A binder for this HxlR-family transcriptional regulator from Bacillota has to match a chemically mixed surface. The site is largely helical, with aromatic and aliphatic side chains lying beside charged groups and exposed backbone. The problem is to cover the nonpolar parts without stripping water from polar groups that receive no partner in return.

Target sequence: MCLTLREEIKTKLKNKNFHCEKELTLSIISGKWKVVILWHLGVEGPHRFSDLQRLFENISHKTLSNQLKELIEDGIISRKVYPETPPKVEYSMTDLGYTLLPIIELMFTWGKKRITQLKQEKLI

Starting minibinder, 83 residues: GEEYVQALVDVLRAGKPASEEQSEISKVLKRIKRNLSPAEQERIYRRTMRRLRRAARRLPDPARARSFVERVKVSFRLMGLVD

The binder presents helix 2 to target residues G42 to P46 and Y98, and helix 4 to a patch that includes target W39, V43, Y98, L101, E105 and F108. Each mutant is made from, and compared with, the best design so far, called the reference. All structures and binding outcomes are computer predictions, with rankings based on a model's assessment of the interface rather than on measurement.

## D83H at the C-terminus

Binder D83 ends the chain in a loop and only grazes target K112. Its replacement by histidine is predicted to be harmless, and the reference is unchanged. H83 makes no lasting target contact, suggesting that the aspartate contributes little in this background.

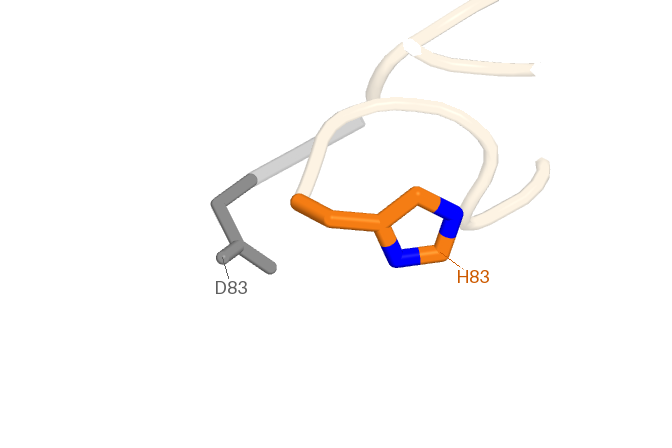
D83H, with the old binder laid onto the new pose and the old side chain gray, the new orange; target residues, blue in close-ups, are too distant to appear here. Throughout, dashed lines are the polar contacts of just the one model drawn; the discussion ignores those that don't recur across predictions.

## S23V in helix 2

Binder S23 lightly brushes target E44, G45 and P46. With valine here, the mutant scores level with the reference and is not kept. V23 is equally peripheral. The salt bridge from binder R77 to target E105 disappears, with no evident net cost.

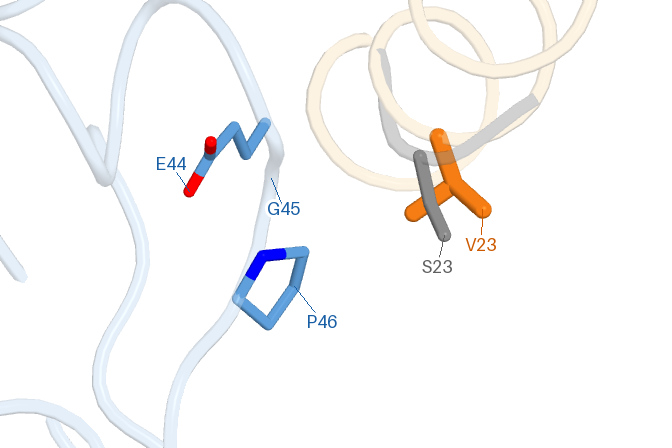
S23V beside target E44, G45 and P46.

## Q22T in helix 2

Binder Q22 hydrogen-bonds to the backbone of target G42 and V43, and lies against these residues, G45 and Y98. Threonine leaves predicted binding about the same, so glutamine stays. T22 rests on target V43, E44 and G45 and hydrogen-bonds to Y98, as does the backbone of binder A18. The new bonds may offset those lost.

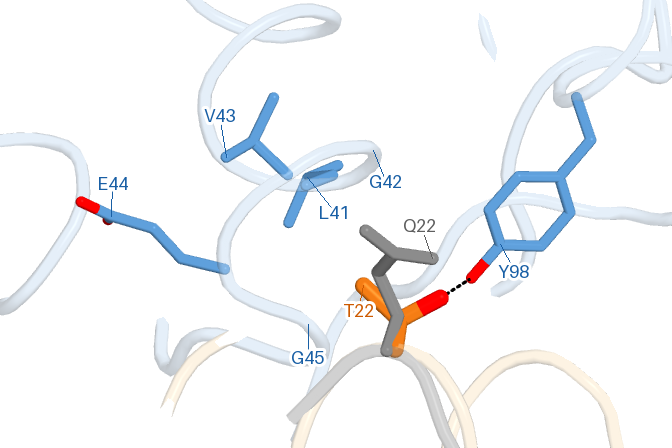
Q22T with target L41 to G45 and Y98.

## D83G at the C-terminus

Glycine removes the side chain of binder D83, which has only a glancing contact with target K112. The replacement is predicted to be neutral and is not carried forward. Like histidine, glycine finds no steady partner, consistent with a tolerant chain end.

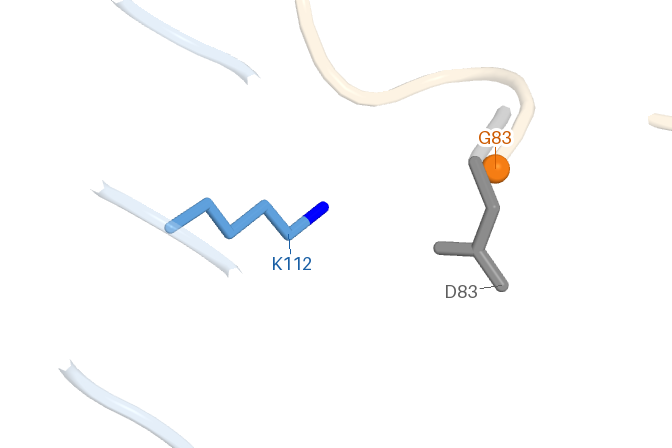
D83G near target K112.

## M79L in helix 4

Binder M79, which rests against target V43, becomes leucine. This is predicted to improve binding, and the mutant becomes the reference. L79 touches the same valine, so the contacts alone do not explain the gain. A branched, less flexible side chain may fit there at a smaller entropic cost.

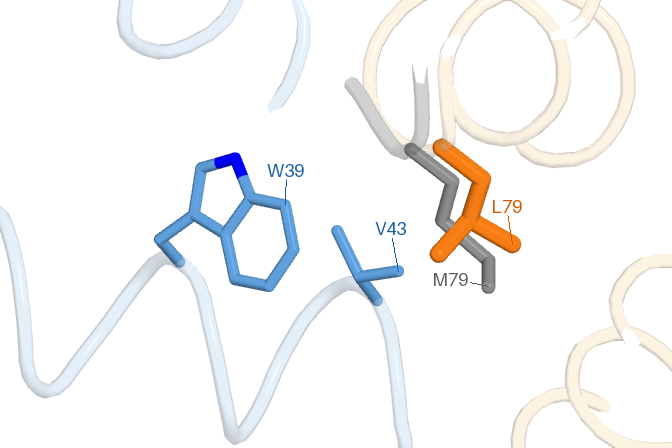
M79L with target W39 and V43.

## A18L in helix 2

The methyl group of binder A18 sits against target Y98, and leucine enlarges it considerably. The mutant scores below the reference and is set aside. L18 still meets Y98 but also reaches target D95, where nonpolar bulk may hinder solvation of the carboxylate.

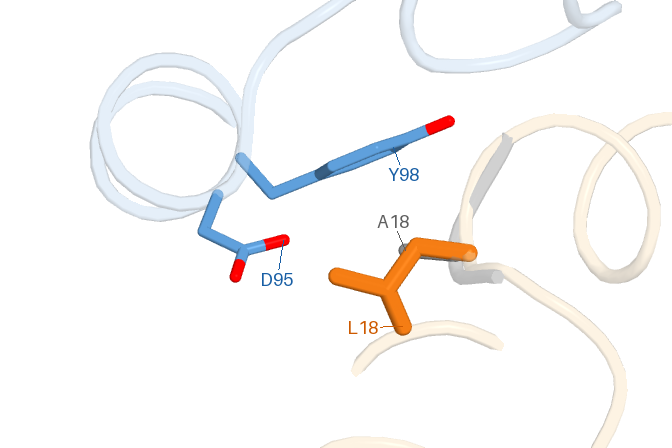
A18L beside target D95 and Y98.

## R71K in helix 4

Binder R71 lies against target Y98, and lysine preserves its positive charge. The replacement is predicted to be very harmful, so arginine is retained. The mutant cannot be placed reliably on the target, leaving its contacts unknown. Charge alone seems insufficient, and the tyrosine may favor arginine's reach and flat guanidinium group.

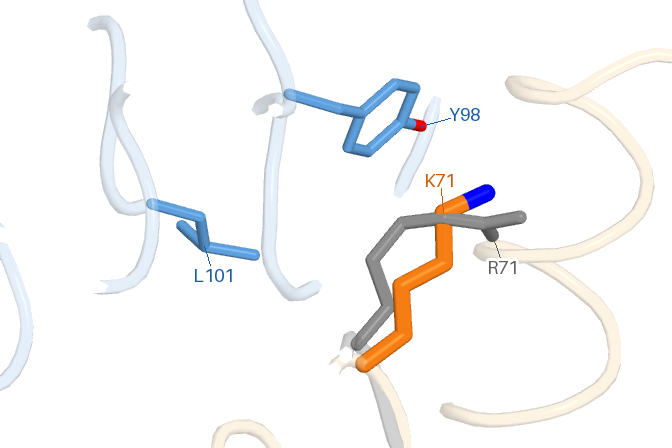
R71K with target Y98 and L101.

## E70N in helix 4

In the current reference, binder E70 leans on target P102. The shorter, uncharged asparagine makes no appreciable difference to predicted binding and is not adopted. N70 only skims the proline, and binder V74 also loses contact with it, so a close fit there appears dispensable in this background.

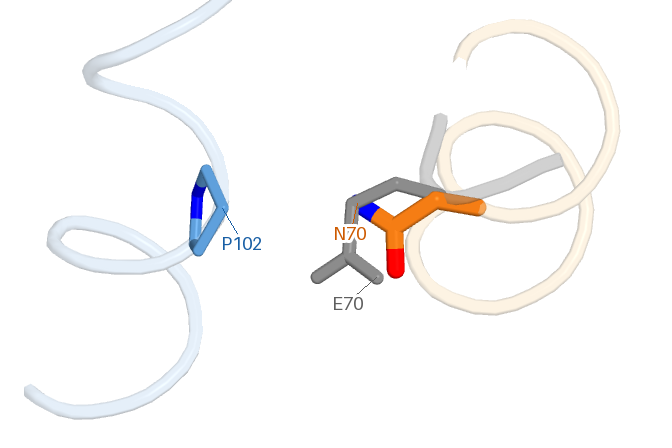
E70N next to target P102.

## V74E in helix 4

Binder V74 nestles among target L101, P102 and E105. With glutamate in its place, the mutant scores far below the reference and is dropped. No dependable bound arrangement emerges. A carboxylate here would probably be poorly solvated against the leucine and proline, and repelled by E105.

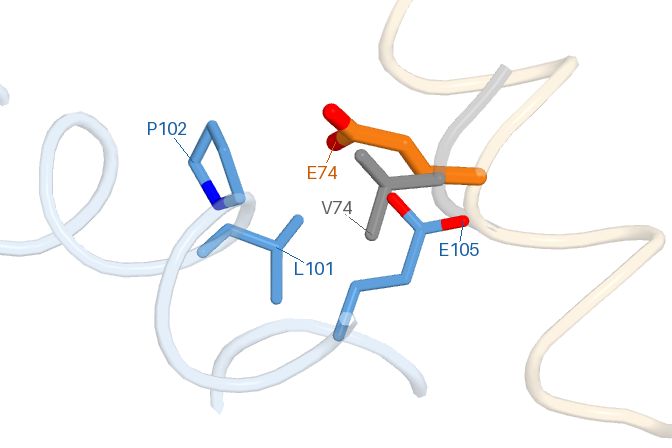
V74E with target L101, P102 and E105.

## S26V in helix 2

Binder S26 contacts target E44, and valine exchanges its small polar side chain for a branched hydrocarbon. This is predicted to impair binding severely, and serine stays. The modelled complex is too uncertain to interpret, but valine may crowd the glutamate while offering it no hydroxyl.

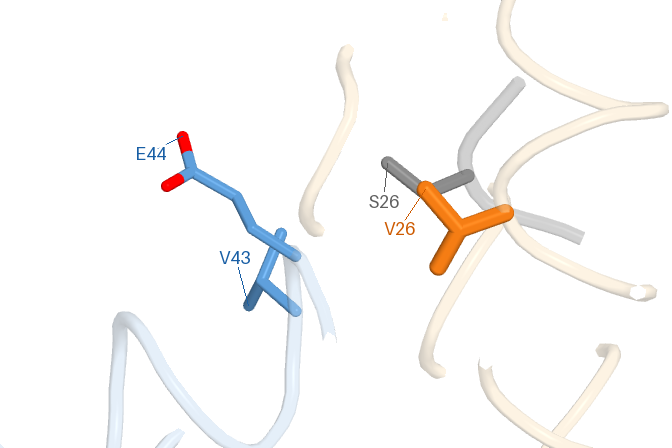
S26V beside target V43 and E44.

## V74I in helix 4

Isoleucine adds a carbon to binder V74, whose target neighbors are L101, P102 and E105. The mutant is predicted to bind far better and takes over as the reference, carrying M79L with it. I74 keeps the same partners, while binder Q22 loses touch with target G45. The larger side chain plausibly fills the space between the helices more completely.

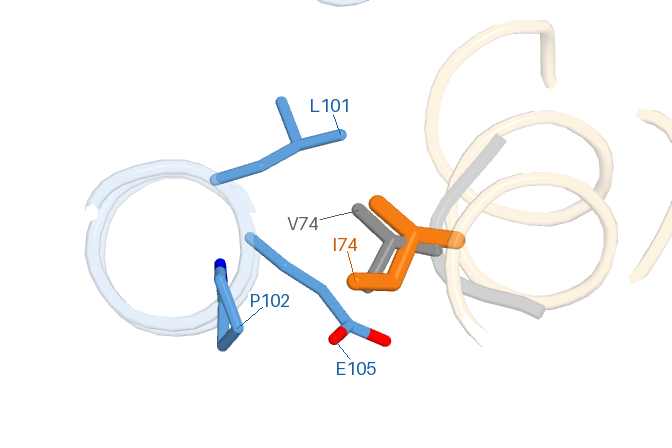
V74I among target L101, P102 and E105.

## R71K alongside I74

Lysine replaces binder R71, the partner of target Y98, now with isoleucine a helical turn away. The mutant scores far below the reference, which stands. Again no trustworthy placement is found, suggesting that packing at binder position 74 cannot substitute for the arginine.

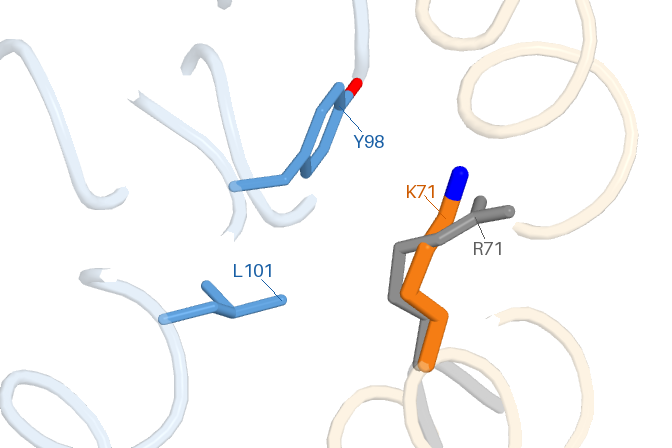
R71K in the I74 background, with target Y98 and L101.

## K30Y in helix 2

Binder K30 lies along target E44 and forms a salt bridge with it. Tyrosine here is predicted to be harmful and is not kept. Y30 touches and hydrogen-bonds to E44. Elsewhere, binder S26 gains a hydrogen bond to the E44 backbone and binder Q22 regains target G45, while binder R77 loses its packing against target E105. The added contacts apparently fail to repay the lost charge pair and packing.

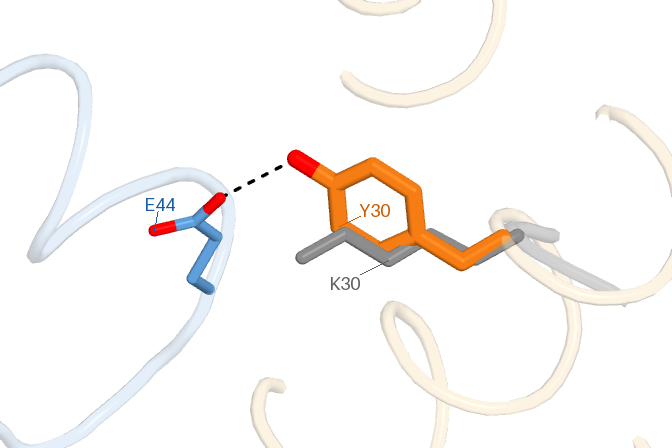
K30Y next to target E44.

## L78M in helix 4

Binder L78 is set among target W39, V43, E105 and F108. Methionine is predicted to be harmless but no improvement, so leucine remains. M78 preserves these contacts and extends to target I104, which suggests that the patch accepts nonpolar side chains of similar size but different shape.

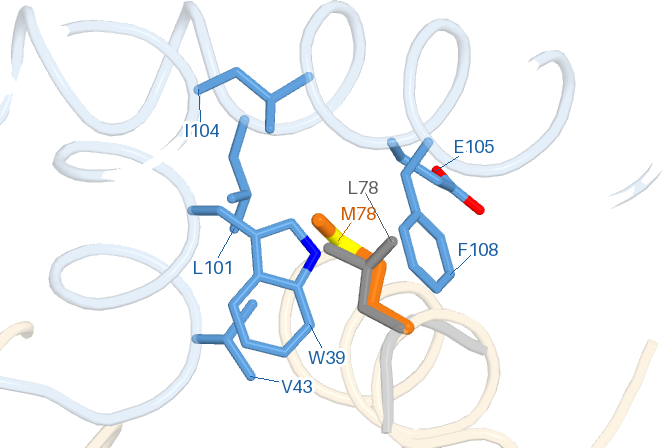
L78M with target W39, V43, L101, I104, E105 and F108.

## R77W in helix 4

Binder R77 rests on target E105 and pairs with its charge. The tryptophan mutant is predicted to bind much worse and is discarded. Its position on the target is unresolved. Because S23V loses the same salt bridge without penalty, the bulk of the indole may matter as well as the missing charge.

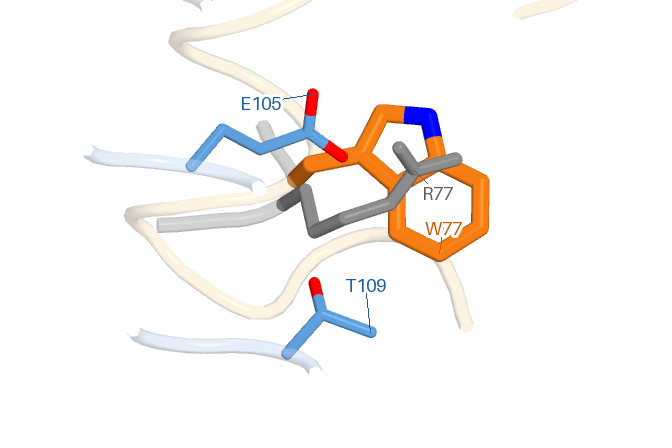
R77W near target E105 and T109.

## K73R in helix 4

Binder K73 has no persistent contact with the target. Replacing it with arginine is predicted to be helpful, and this mutant becomes the reference. R73 forms a salt bridge with target E105, probably because the longer side chain reaches a carboxylate that lysine cannot steadily engage.

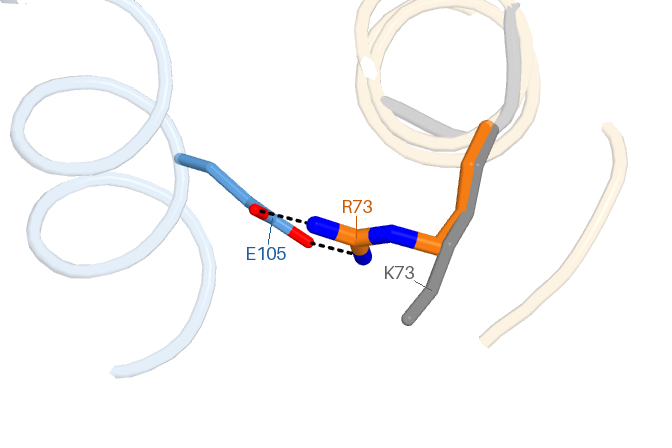
K73R with target E105.

## I74F in helix 4

Phenylalanine puts an aromatic ring where binder I74 meets target L101, P102 and E105. The mutant scores below the reference, so isoleucine is retained. F74 has the same neighbors, but binder Q22 no longer fits against target G42 and V43. The ring may be large enough to shift the binder and loosen helix 2.

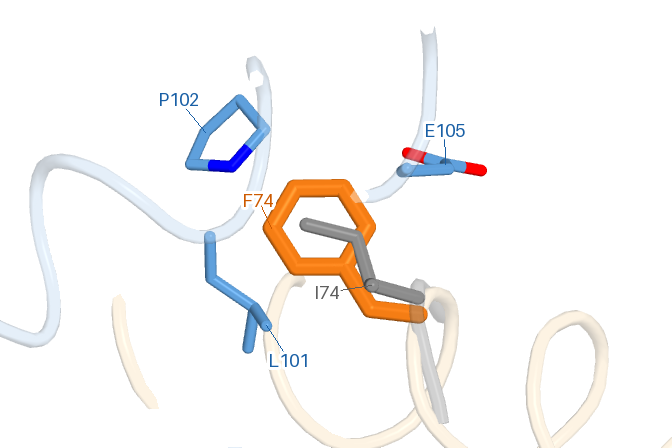
I74F among target L101, P102 and E105.

## The final design and the preferences of the site

The best design overall is M79L/V74I/K73R, which is predicted to bind far better than the start and has a confidently modelled interface.

Final sequence: GEEYVQALVDVLRAGKPASEEQSEISKVLKRIKRNLSPAEQERIYRRTMRRLRRAARRLPDPARARSFVERVRISFRLLGLVD

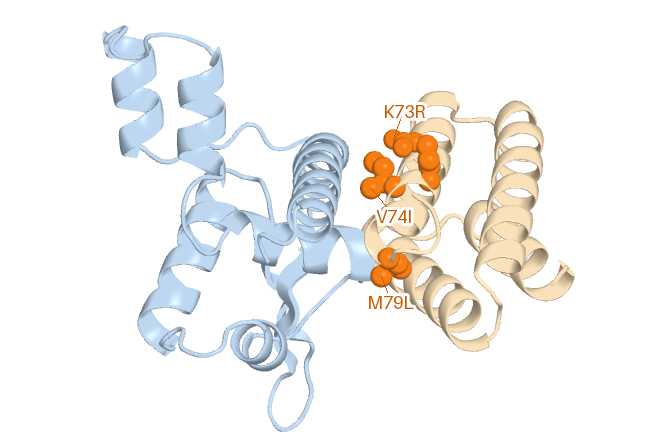
The final complex, with the target pale blue, the binder pale orange and the side chains changed by M79L/V74I/K73R as orange spheres.

The predictions favor a nonpolar center of well-matched size on binder helix 4. Against target L101 and P102, position 74 does best with isoleucine, less well with valine or phenylalanine, and very poorly with glutamate. Position 78 accepts leucine or methionine against target W39, V43 and F108, while position 79 prefers leucine beside V43. Around this center, arginine is favored at binder position 71, against target Y98 and L101, and at 73 and 77, facing target E105. Lysine is not its equal at 71 or 73, nor is tryptophan at 77.

On binder helix 2, the predictions favor small residues at 18 and 26, glutamine or threonine for hydrogen bonding at 22, and lysine at 30 to pair with target E44. Binder positions 23, 70 and 83 tolerate the replacements tried, although D83 does form a salt bridge with target K112 in the final model. The main things to avoid are negative charge or excess size at binder position 74, and added hydrophobic bulk at 18, 26, 30 and 77, which face the target's carboxylates.